The binder covers a face of the target built mostly from strands and the loops beside them. Greasy patches of phenylalanine, leucine, proline and isoleucine lie among several arginines, so the surface is both oily and positively charged. The target is a GIY-YIG nuclease family protein from Phenylobacterium, and the sequence shown may be one domain of it. The binder is a 78-residue helical minibinder. All structures and outcomes here are computer predictions of the complex, judged at the interface; nothing has been measured.

Target sequence: MQDFIELLGASGAAYRFRRRLTGTPHLPAAGNYVLVQETASGFKVLTVGASLDLSTLRPPSAARTGRRQSHLFTRLNIARAARTAEHEDLAANYQAARLVTDDA

Starting binder sequence: QSEYQRQLRKELNNLKKALKKEGIKIDTITKEKAIKALDKVLKKNPDVSERVVNEIKFYIRFIMTEEQARNFLREYLK

Structure prediction before any mutation:
């Protein structure tokens, strides 16, 4: 899986995310995230999320043999208004995805 | 929160203080100048963490647009 992905929101705006590596600490900062699963044609967005602390997220375990690997990607976004707006824009474009937020 | 997360928060706060003292002009800063400012404060300040500087430089360099970097710095340096 690439180190970065770029996803479009429903607005057509592009949002770049960095792959969250196993065993590497993440900065304890707020931001947006996506969980994706590899497919034959690319990837499928499983989860669109916003978090007050991206360091609490854990990258998925290595897939078992014969199963498709999932990957966690994060994007720092410490201003609440921008984080919420980007979450809603992405959520509107990925309507089959699970939506998660701990943002108050 | 874990001891590790507490240490990273302290490191972020130390970097914030050092960047505030550097006095960058956020509204017109380029990515190149933002990265140079981060390198400068790392060199000048022994309490500034190299790993936190490198992570923020990575986001500025590879993830953010120039306007997103300015917005990040505005919020971070409040």
């Amino acid at each position: 899986m690439q180190d970065f992905i770029e996803l479009l929101g429903a607005s057509g705006a592009a949002y770049r995310f960095r792959r969250r590596l196993t065993g590497t600490p993440h900065l304890p900062a707020a931001g947006n995230y996506v969980l994706v699963q590899e497919t034959a044609s690319g990837f499928k967005v499983l989860t669109v999320g916003a978090s007050l602390d991206l360091s609490t997220l854990r990258p998925p375990s290595a897939a078992r043999t014969g199963r498709r690997q999932s990957h966690l990607f994060t994007r720092l976004n410490i201003a609440r208004a921008a984080r919420t707006a980007e979450h809603e824009d992405l959520a509107a474009n990925y309507q089959a995805a699970r939506l998660v937020t701990d943002d108050a | 929160q874990s001891e590790y997360q507490r240490q990273l928060r302290k490191e972020l706060n130390n970097l914030k203080k050092a960047l505030k003292k550097e006095g960058i002009k956020i509204d017109t800063i380029t990515k190149e100048k933002a990265i140079k400012a981060l390198d400068k404060v790392l060199k000048k300040n022994p309490d500034v963490s190299e790993r936190v500087v490198n992570e923020i430089k990575f986001y500025i360099r590879f993830i953010m647009t120039e306007e997103q970097a300015r917005n990040f710095l505005r919020e971070y340096l409040k």

Three binder helices make the contact. On helix 1, Leu8, Arg9 and Leu12 rest on the target's Pro28, Arg9 also pairs with the target's Asp53, and Gln5 hydrogen-bonds to its Ser55. On helix 3, Glu55 forms a salt bridge with the target's Arg18, while Phe58, Phe62 and Ile63 cover its Phe4. On helix 4, Phe72 and Glu75 lie against the target's Ile78. Each round changes the running best, which is replaced only when a change is predicted to bind better.

The first round puts phenylalanine in place of Leu12, in the middle of helix 1. It strongly underperforms in silico, and the starting design stays the running best. Leu12 sits on the target's Pro28; with phenylalanine the model finds no placement it trusts, so no new contacts can be read. The bulkier ring may not fit the space leucine fills.

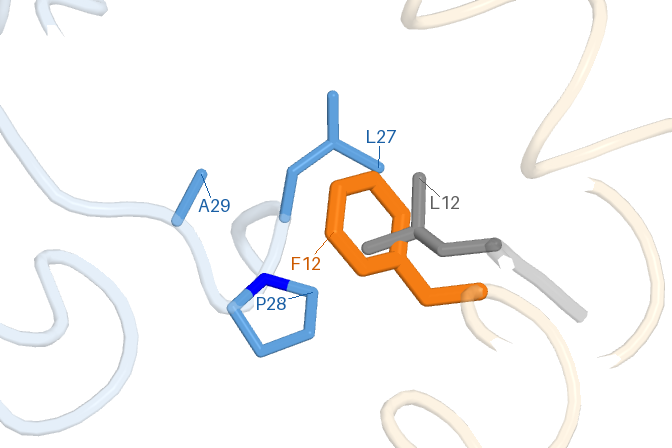
Phenylalanine in place of Leu12, with the old side chain in gray, the new one in orange and the target's Leu27, Pro28 and Ala29 in blue. These views use one predicted model apiece and draw its polar contacts as dashes; the text follows the consensus of the predictions, so the two can differ.

The next round makes two changes: phenylalanine in place of Leu8 and arginine in place of Phe72. Together they are predicted to impair binding badly, and neither is kept. Leu8 touches the target's Pro28 and Phe72 its Ile78, and the pair leaves no reliable pose. Putting a charge against an isoleucine is a likely problem, but the round can't separate the two changes.

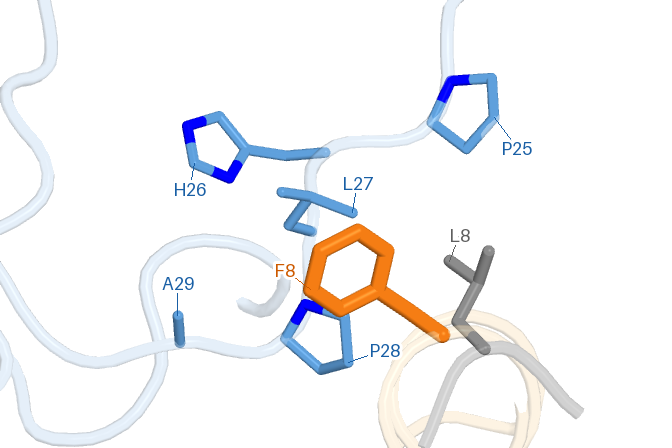
Phenylalanine in place of Leu8, laid onto the earlier design's pose, with the target's Pro25, His26, Leu27, Pro28 and Ala29.

Aspartate in place of Tyr76, near the end of helix 4, comes next. Predicted affinity is far lower, so the tyrosine stays. Tyr76 only grazes the target's Ile78, and the complex with aspartate can't be placed with confidence. Swapping an aromatic ring for a charge beside a greasy residue is unfavorable in general, yet so slight a contact hardly explains so large a drop.

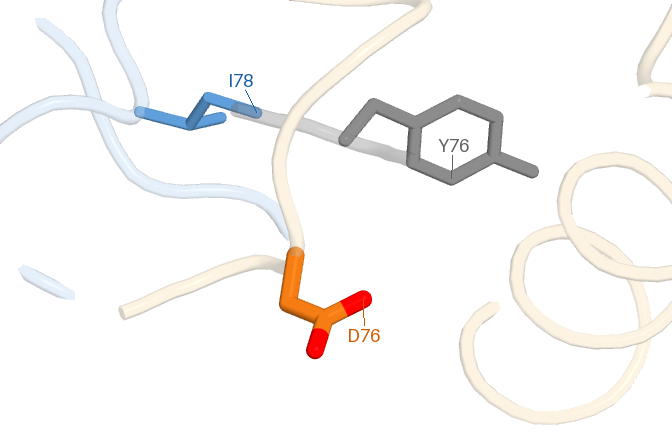
Aspartate in place of Tyr76, laid onto the earlier design's pose, with the target's Ile78.

Another pair follows: arginine in place of Leu12 and isoleucine in place of Phe72. It is computed to be highly unfavorable, and the running best is unchanged. The original side chains cover the target's Pro28 and Ile78, and again the prediction offers no dependable interface. Arginine brings charge to an oily spot, while isoleucine stays greasy but loses the ring; their shares of the damage are unknown.

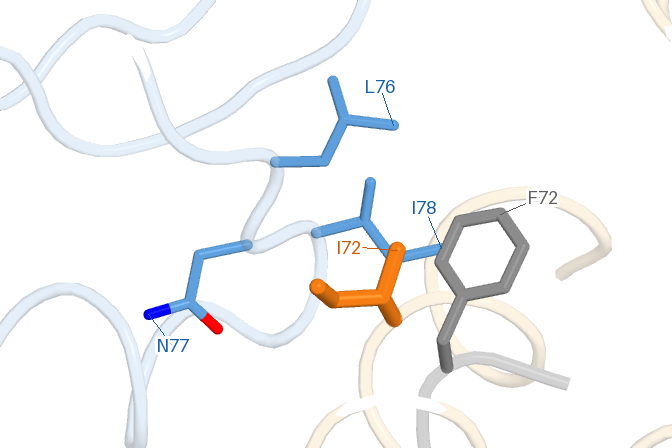
Isoleucine in place of Phe72, laid onto the earlier design's pose, with the target's Leu76, Asn77 and Ile78.

In the following round, glycine takes the place of Ile63, at the end of helix 3. Predicted affinity barely moves, and isoleucine is retained. Ile63 lies against the target's Phe4, Arg16 and Arg18. Glycine has no side chain to do this, but its backbone hydrogen-bonds to the target's Arg75, which may offset the loss.

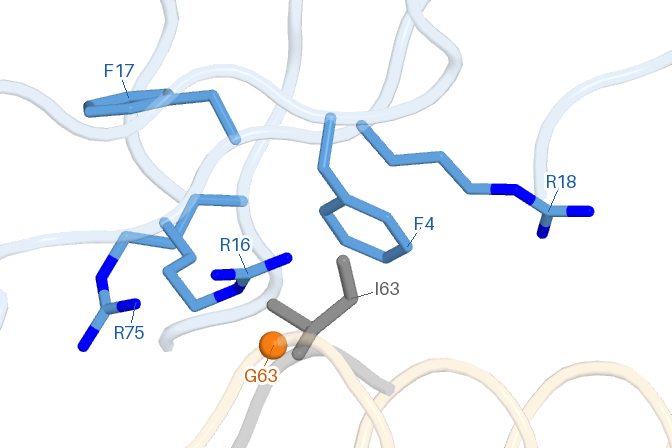
Glycine in place of Ile63, with the target's Phe4, Arg16, Phe17, Arg18 and Arg75.

Asparagine in place of Gln5, near the start of helix 1, is a gentler change. It performs about level with the running best in silico and isn't carried forward. Both residues hydrogen-bond to the target's Ser55. They carry the same polar group on side chains of different length, which fits the flat result.

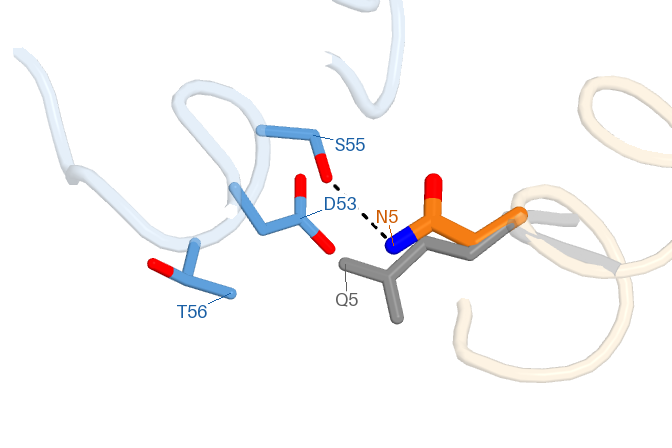
Asparagine in place of Gln5, with the target's Asp53, Ser55 and Thr56.

Now arginine replaces Glu75 on helix 4. The change is predicted to bind worse, and Glu75 stays. Glutamate touches the target's Ile78 and Ala79, whereas arginine keeps only Ile78. Helix 1 also resettles: Tyr4 loses the target's Pro25 as Leu8 gains it. The lost alanine contact may contribute, but the contacts give no full explanation.

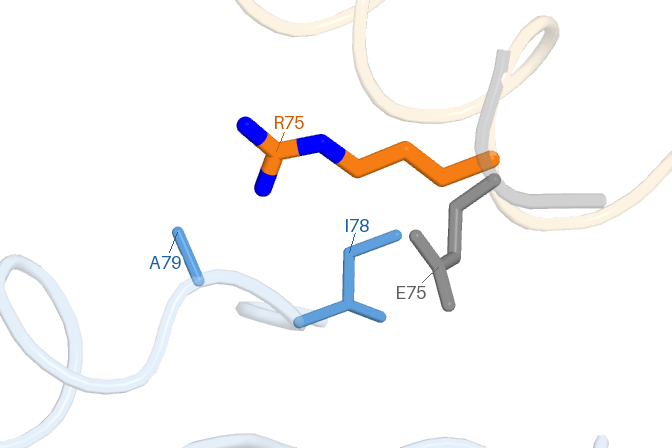
Arginine in place of Glu75, with the old binder laid onto the new pose and the target's Ile78 and Ala79.

On helix 3, leucine in place of Tyr59 is the next change. It is predicted to bind far worse, so tyrosine remains. Tyr59 hydrogen-bonds to the target's His26 and rests on its Leu76. Leucine could still cover a greasy neighbor but has no polar group for the hydrogen bond, a plausible reason that the model no longer settles on a pose.

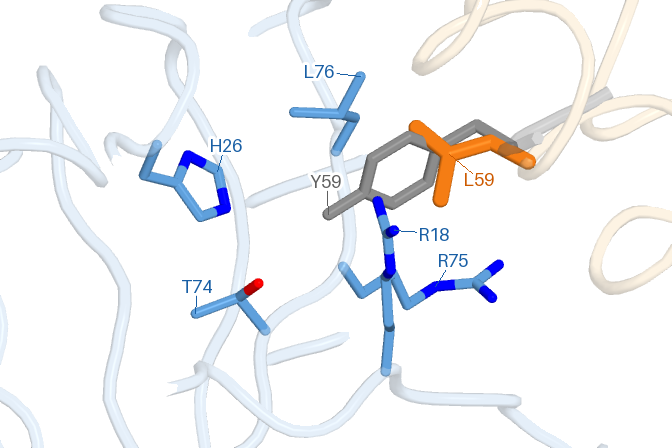
Leucine in place of Tyr59, laid onto the earlier design's pose, with the target's Arg18, His26, Thr74, Arg75 and Leu76.

Methionine in place of Phe72 tests that helix 4 position alone. It underperforms in silico, and phenylalanine is kept. Both side chains lie on the target's Ile78, so the contact survives, but methionine is flexible and lacks the flat aromatic face, which may make it a poorer cover. Elsewhere, Gln5 gives up its bond to the target's Ser55 for one to the backbone of His26.

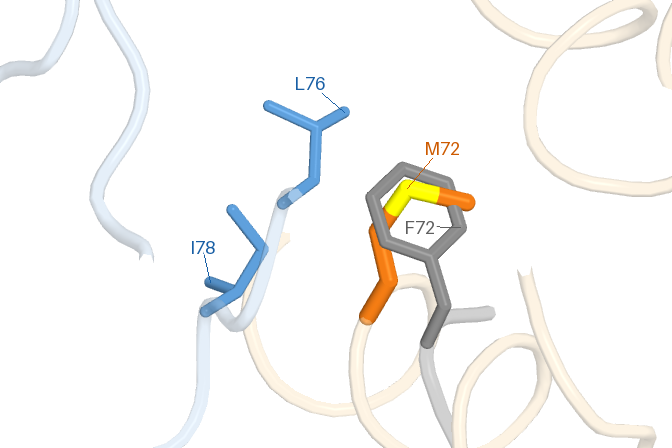
Methionine in place of Phe72, with the target's Leu76 and Ile78.

Serine in place of Glu55, in helix 3, follows. Predicted affinity is much lower, and the glutamate stays. Serine still touches the target's Leu27, but the salt bridge to its Arg18 is gone. Loss of the negative charge facing an arginine is the likeliest reason.

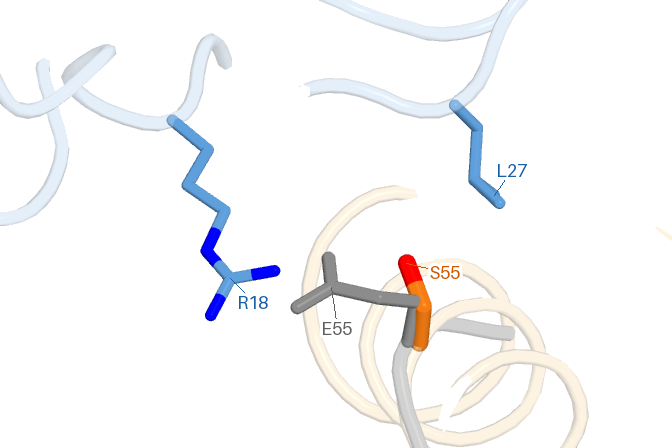
Serine in place of Glu55, with the target's Arg18 and Leu27.

The next change returns to helix 1, with arginine in place of Gln5. It outperforms the running best in silico and becomes the new one, so Arg5 is carried forward. Glutamine has one hydrogen bond to the target's Ser55; arginine bonds to both the side chain and the backbone of that serine and also lies against Thr56. Its longer side chain, with more hydrogen-bonding groups, probably accounts for this.

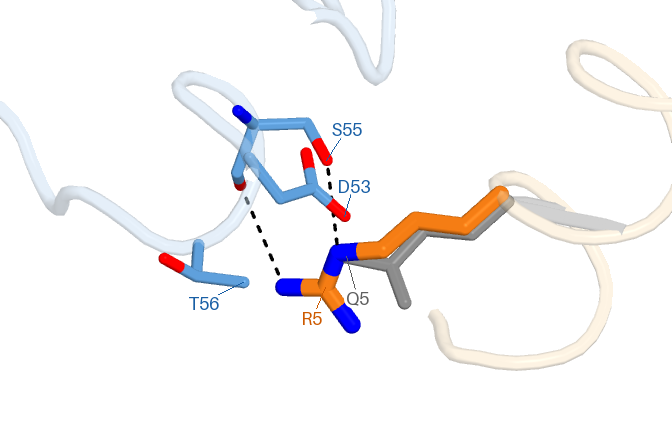
Arginine in place of Gln5, with the target's Asp53, Ser55 and Thr56.

With Arg5 in place, aspartate replaces Gln68 on helix 4. This is computed to be favorable, and Asp68 joins the running best. A hydrogen bond to the target's Arg75 becomes a salt bridge, and the negative charge opposite a positive one is the likely gain. Nearby, Met64 now touches the target's Leu76.

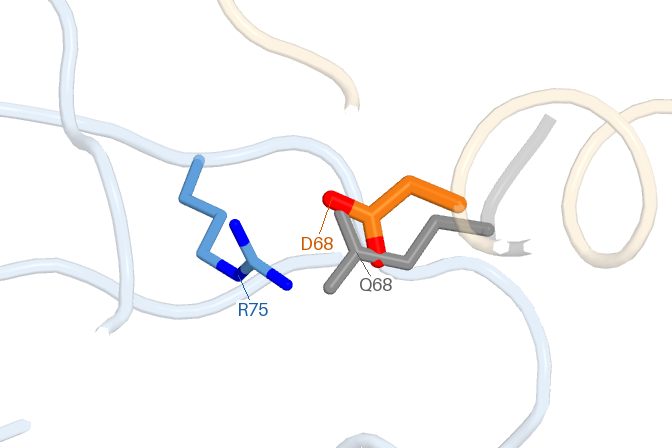
Aspartate in place of Gln68, with the target's Arg75.

Two neighbors on helix 3 change next: glutamine in place of Phe62 and alanine in place of Ile63. The pair is predicted to impair binding severely, and both originals stay. Phe62 and Ile63 cover the target's Phe4, and no credible pose remains without them. Both changes reduce greasy surface there, a reasonable suspect, though their effects can't be told apart.

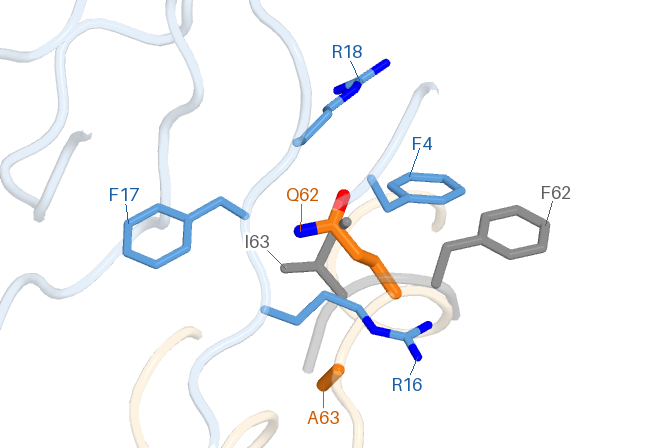
Glutamine in place of Phe62 and alanine in place of Ile63, laid onto the earlier design's pose, with the target's Phe4, Arg16, Phe17 and Arg18.

Glutamate in place of Val52, at the start of the helix 3 contact, is the next change. It is predicted to bind much worse, and valine remains. Val52 lightly brushes the target's Leu27, and glutamate touches it more fully. More contact doesn't help here, perhaps because a charge now sits against a greasy leucine.

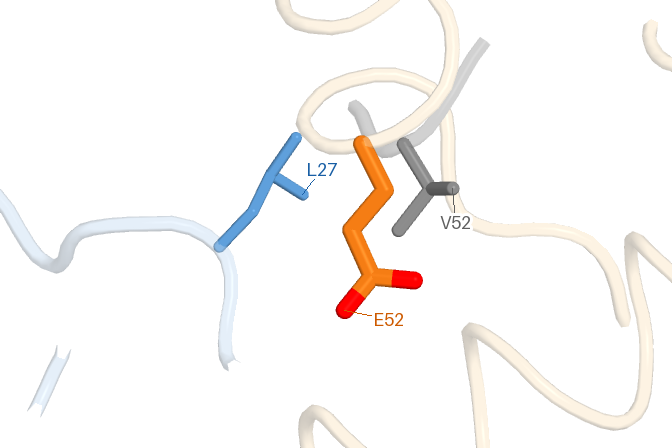
Glutamate in place of Val52, with the target's Leu27.

Another helix 3 pair puts leucine in place of Phe58 and tryptophan in place of Phe62. Predicted affinity is essentially unchanged, so the running best stands. Leu58 keeps the target's Arg18 but loses Phe4; Trp62 still covers Phe4, and its backbone still hydrogen-bonds to Arg16. Phe4 thus keeps an aromatic partner, which may be why little changes.

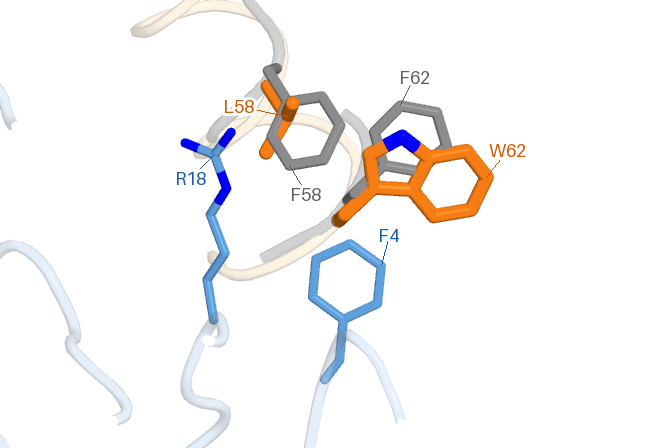
Tryptophan in place of Phe62 and leucine in place of Phe58, with the target's Phe4 and Arg18.

The same helix then takes glutamate in place of Tyr59 and histidine in place of Phe62. The pair is predicted to improve binding, and Glu59 and His62 both go forward. Tyr59 touched the target's Arg18 and Leu76 and hydrogen-bonded to His26; Glu59 forms a salt bridge with Arg18, hydrogen-bonds to the backbone of Leu76 and still touches that leucine. His62 keeps Phe4 but loses the backbone bond to Arg16. The new charge pairing is a plausible source of the gain, though the two changes aren't tested apart.

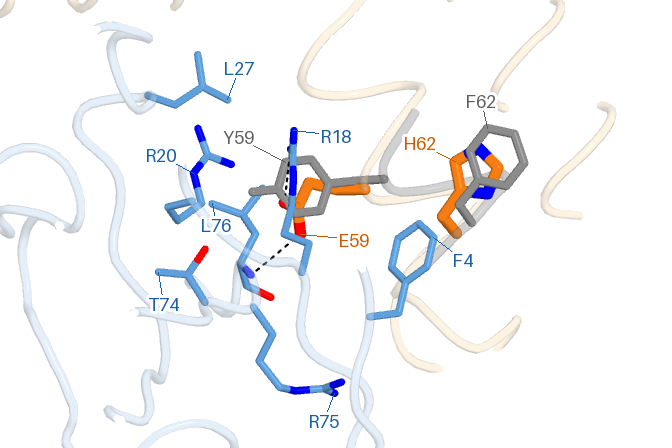
Glutamate in place of Tyr59 and histidine in place of Phe62, with the target's Phe4, Arg18, Arg20, Leu27, Thr74, Arg75 and Leu76.

Next come leucine in place of Arg5 and lysine in place of Glu55. Together they are computed to be unfavorable, and neither is kept. Leu5 touches the target's Ser55 but makes no hydrogen bond to it, and Lys55 gives up salt bridges to Arg18 and Arg20. Placing a positive charge near those arginines probably hurts, but the leucine may share the blame.

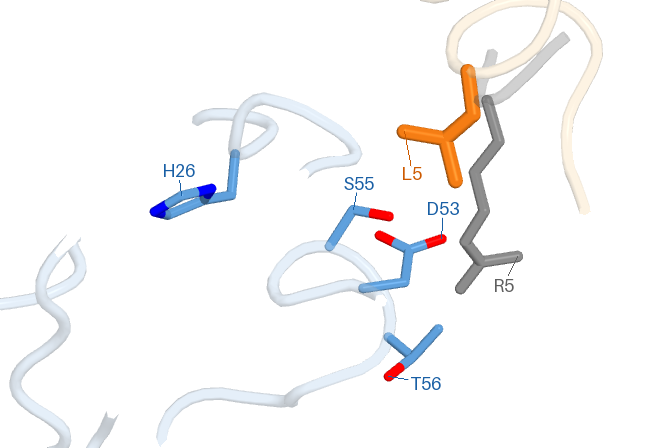
Leucine in place of Arg5, with the target's His26, Asp53, Ser55 and Thr56.

Tyrosine in place of Phe58 leaves the prediction about where it was, and phenylalanine stays. Both rings lie on the target's Phe4 and Arg18. The aromatic face is preserved, and the added hydroxyl makes no new contact.

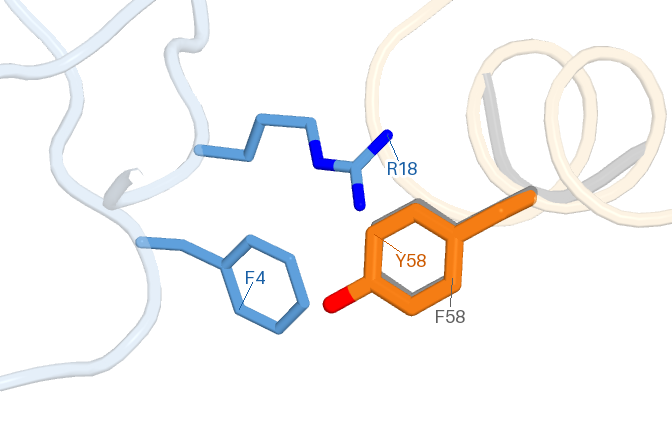
Tyrosine in place of Phe58, with the target's Phe4 and Arg18.

No further changes follow. The overall best is the running best from the Glu59 and His62 round, which differs from the start by Arg5, Glu59, His62 and Asp68. It is predicted to bind far better than the starting design, with a confident modelled interface. One blemish is that Asp68 also sits near the target's Glu86, which has the same charge.

Final binder sequence: QSEYRRQLRKELNNLKKALKKEGIKIDTITKEKAIKALDKVLKKNPDVSERVVNEIKFEIRHIMTEEDARNFLREYLK

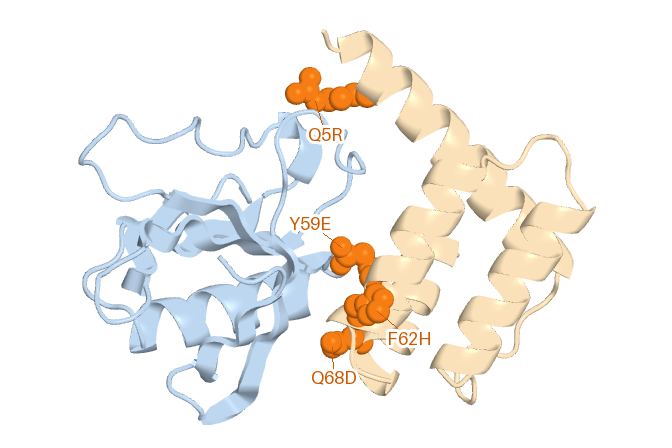
The whole final complex, with the target in pale blue, the binder in pale orange and the side chains that differ from the start as orange spheres.

The predictions favor a binder that answers this target's arginines with negative charge and its greasy patches with well-fitted, uncharged side chains. Position 55 needs glutamate for Arg18 and Arg20: serine alone costs a great deal, and lysine fares poorly in a pair. Aspartate at 68 suits Arg75. Glutamate at 59 suits Arg18 and Leu76, though its gain arrives together with His62, and leucine there does badly. At position 5, a long side chain that hydrogen-bonds to Ser55 works best, with arginine ahead of glutamine or asparagine.

Near Pro28, leucine is the safe choice at 12, and probably at 8, where the only alternative was tried in a pair. Valine at 52 is far better than glutamate beside Leu27. Phenylalanine at 72 covers Ile78 better than methionine does, and Glu75 and Tyr76 are best left alone. Around Phe4 there is more freedom: 58 accepts tyrosine, 63 accepts glycine, and 62 holds tryptophan or histidine in pairs that do no harm, but weakening 62 and 63 together is costly. The main things to avoid are charge against the greasy residues, positive charge facing the arginines, and extra bulk over Pro28.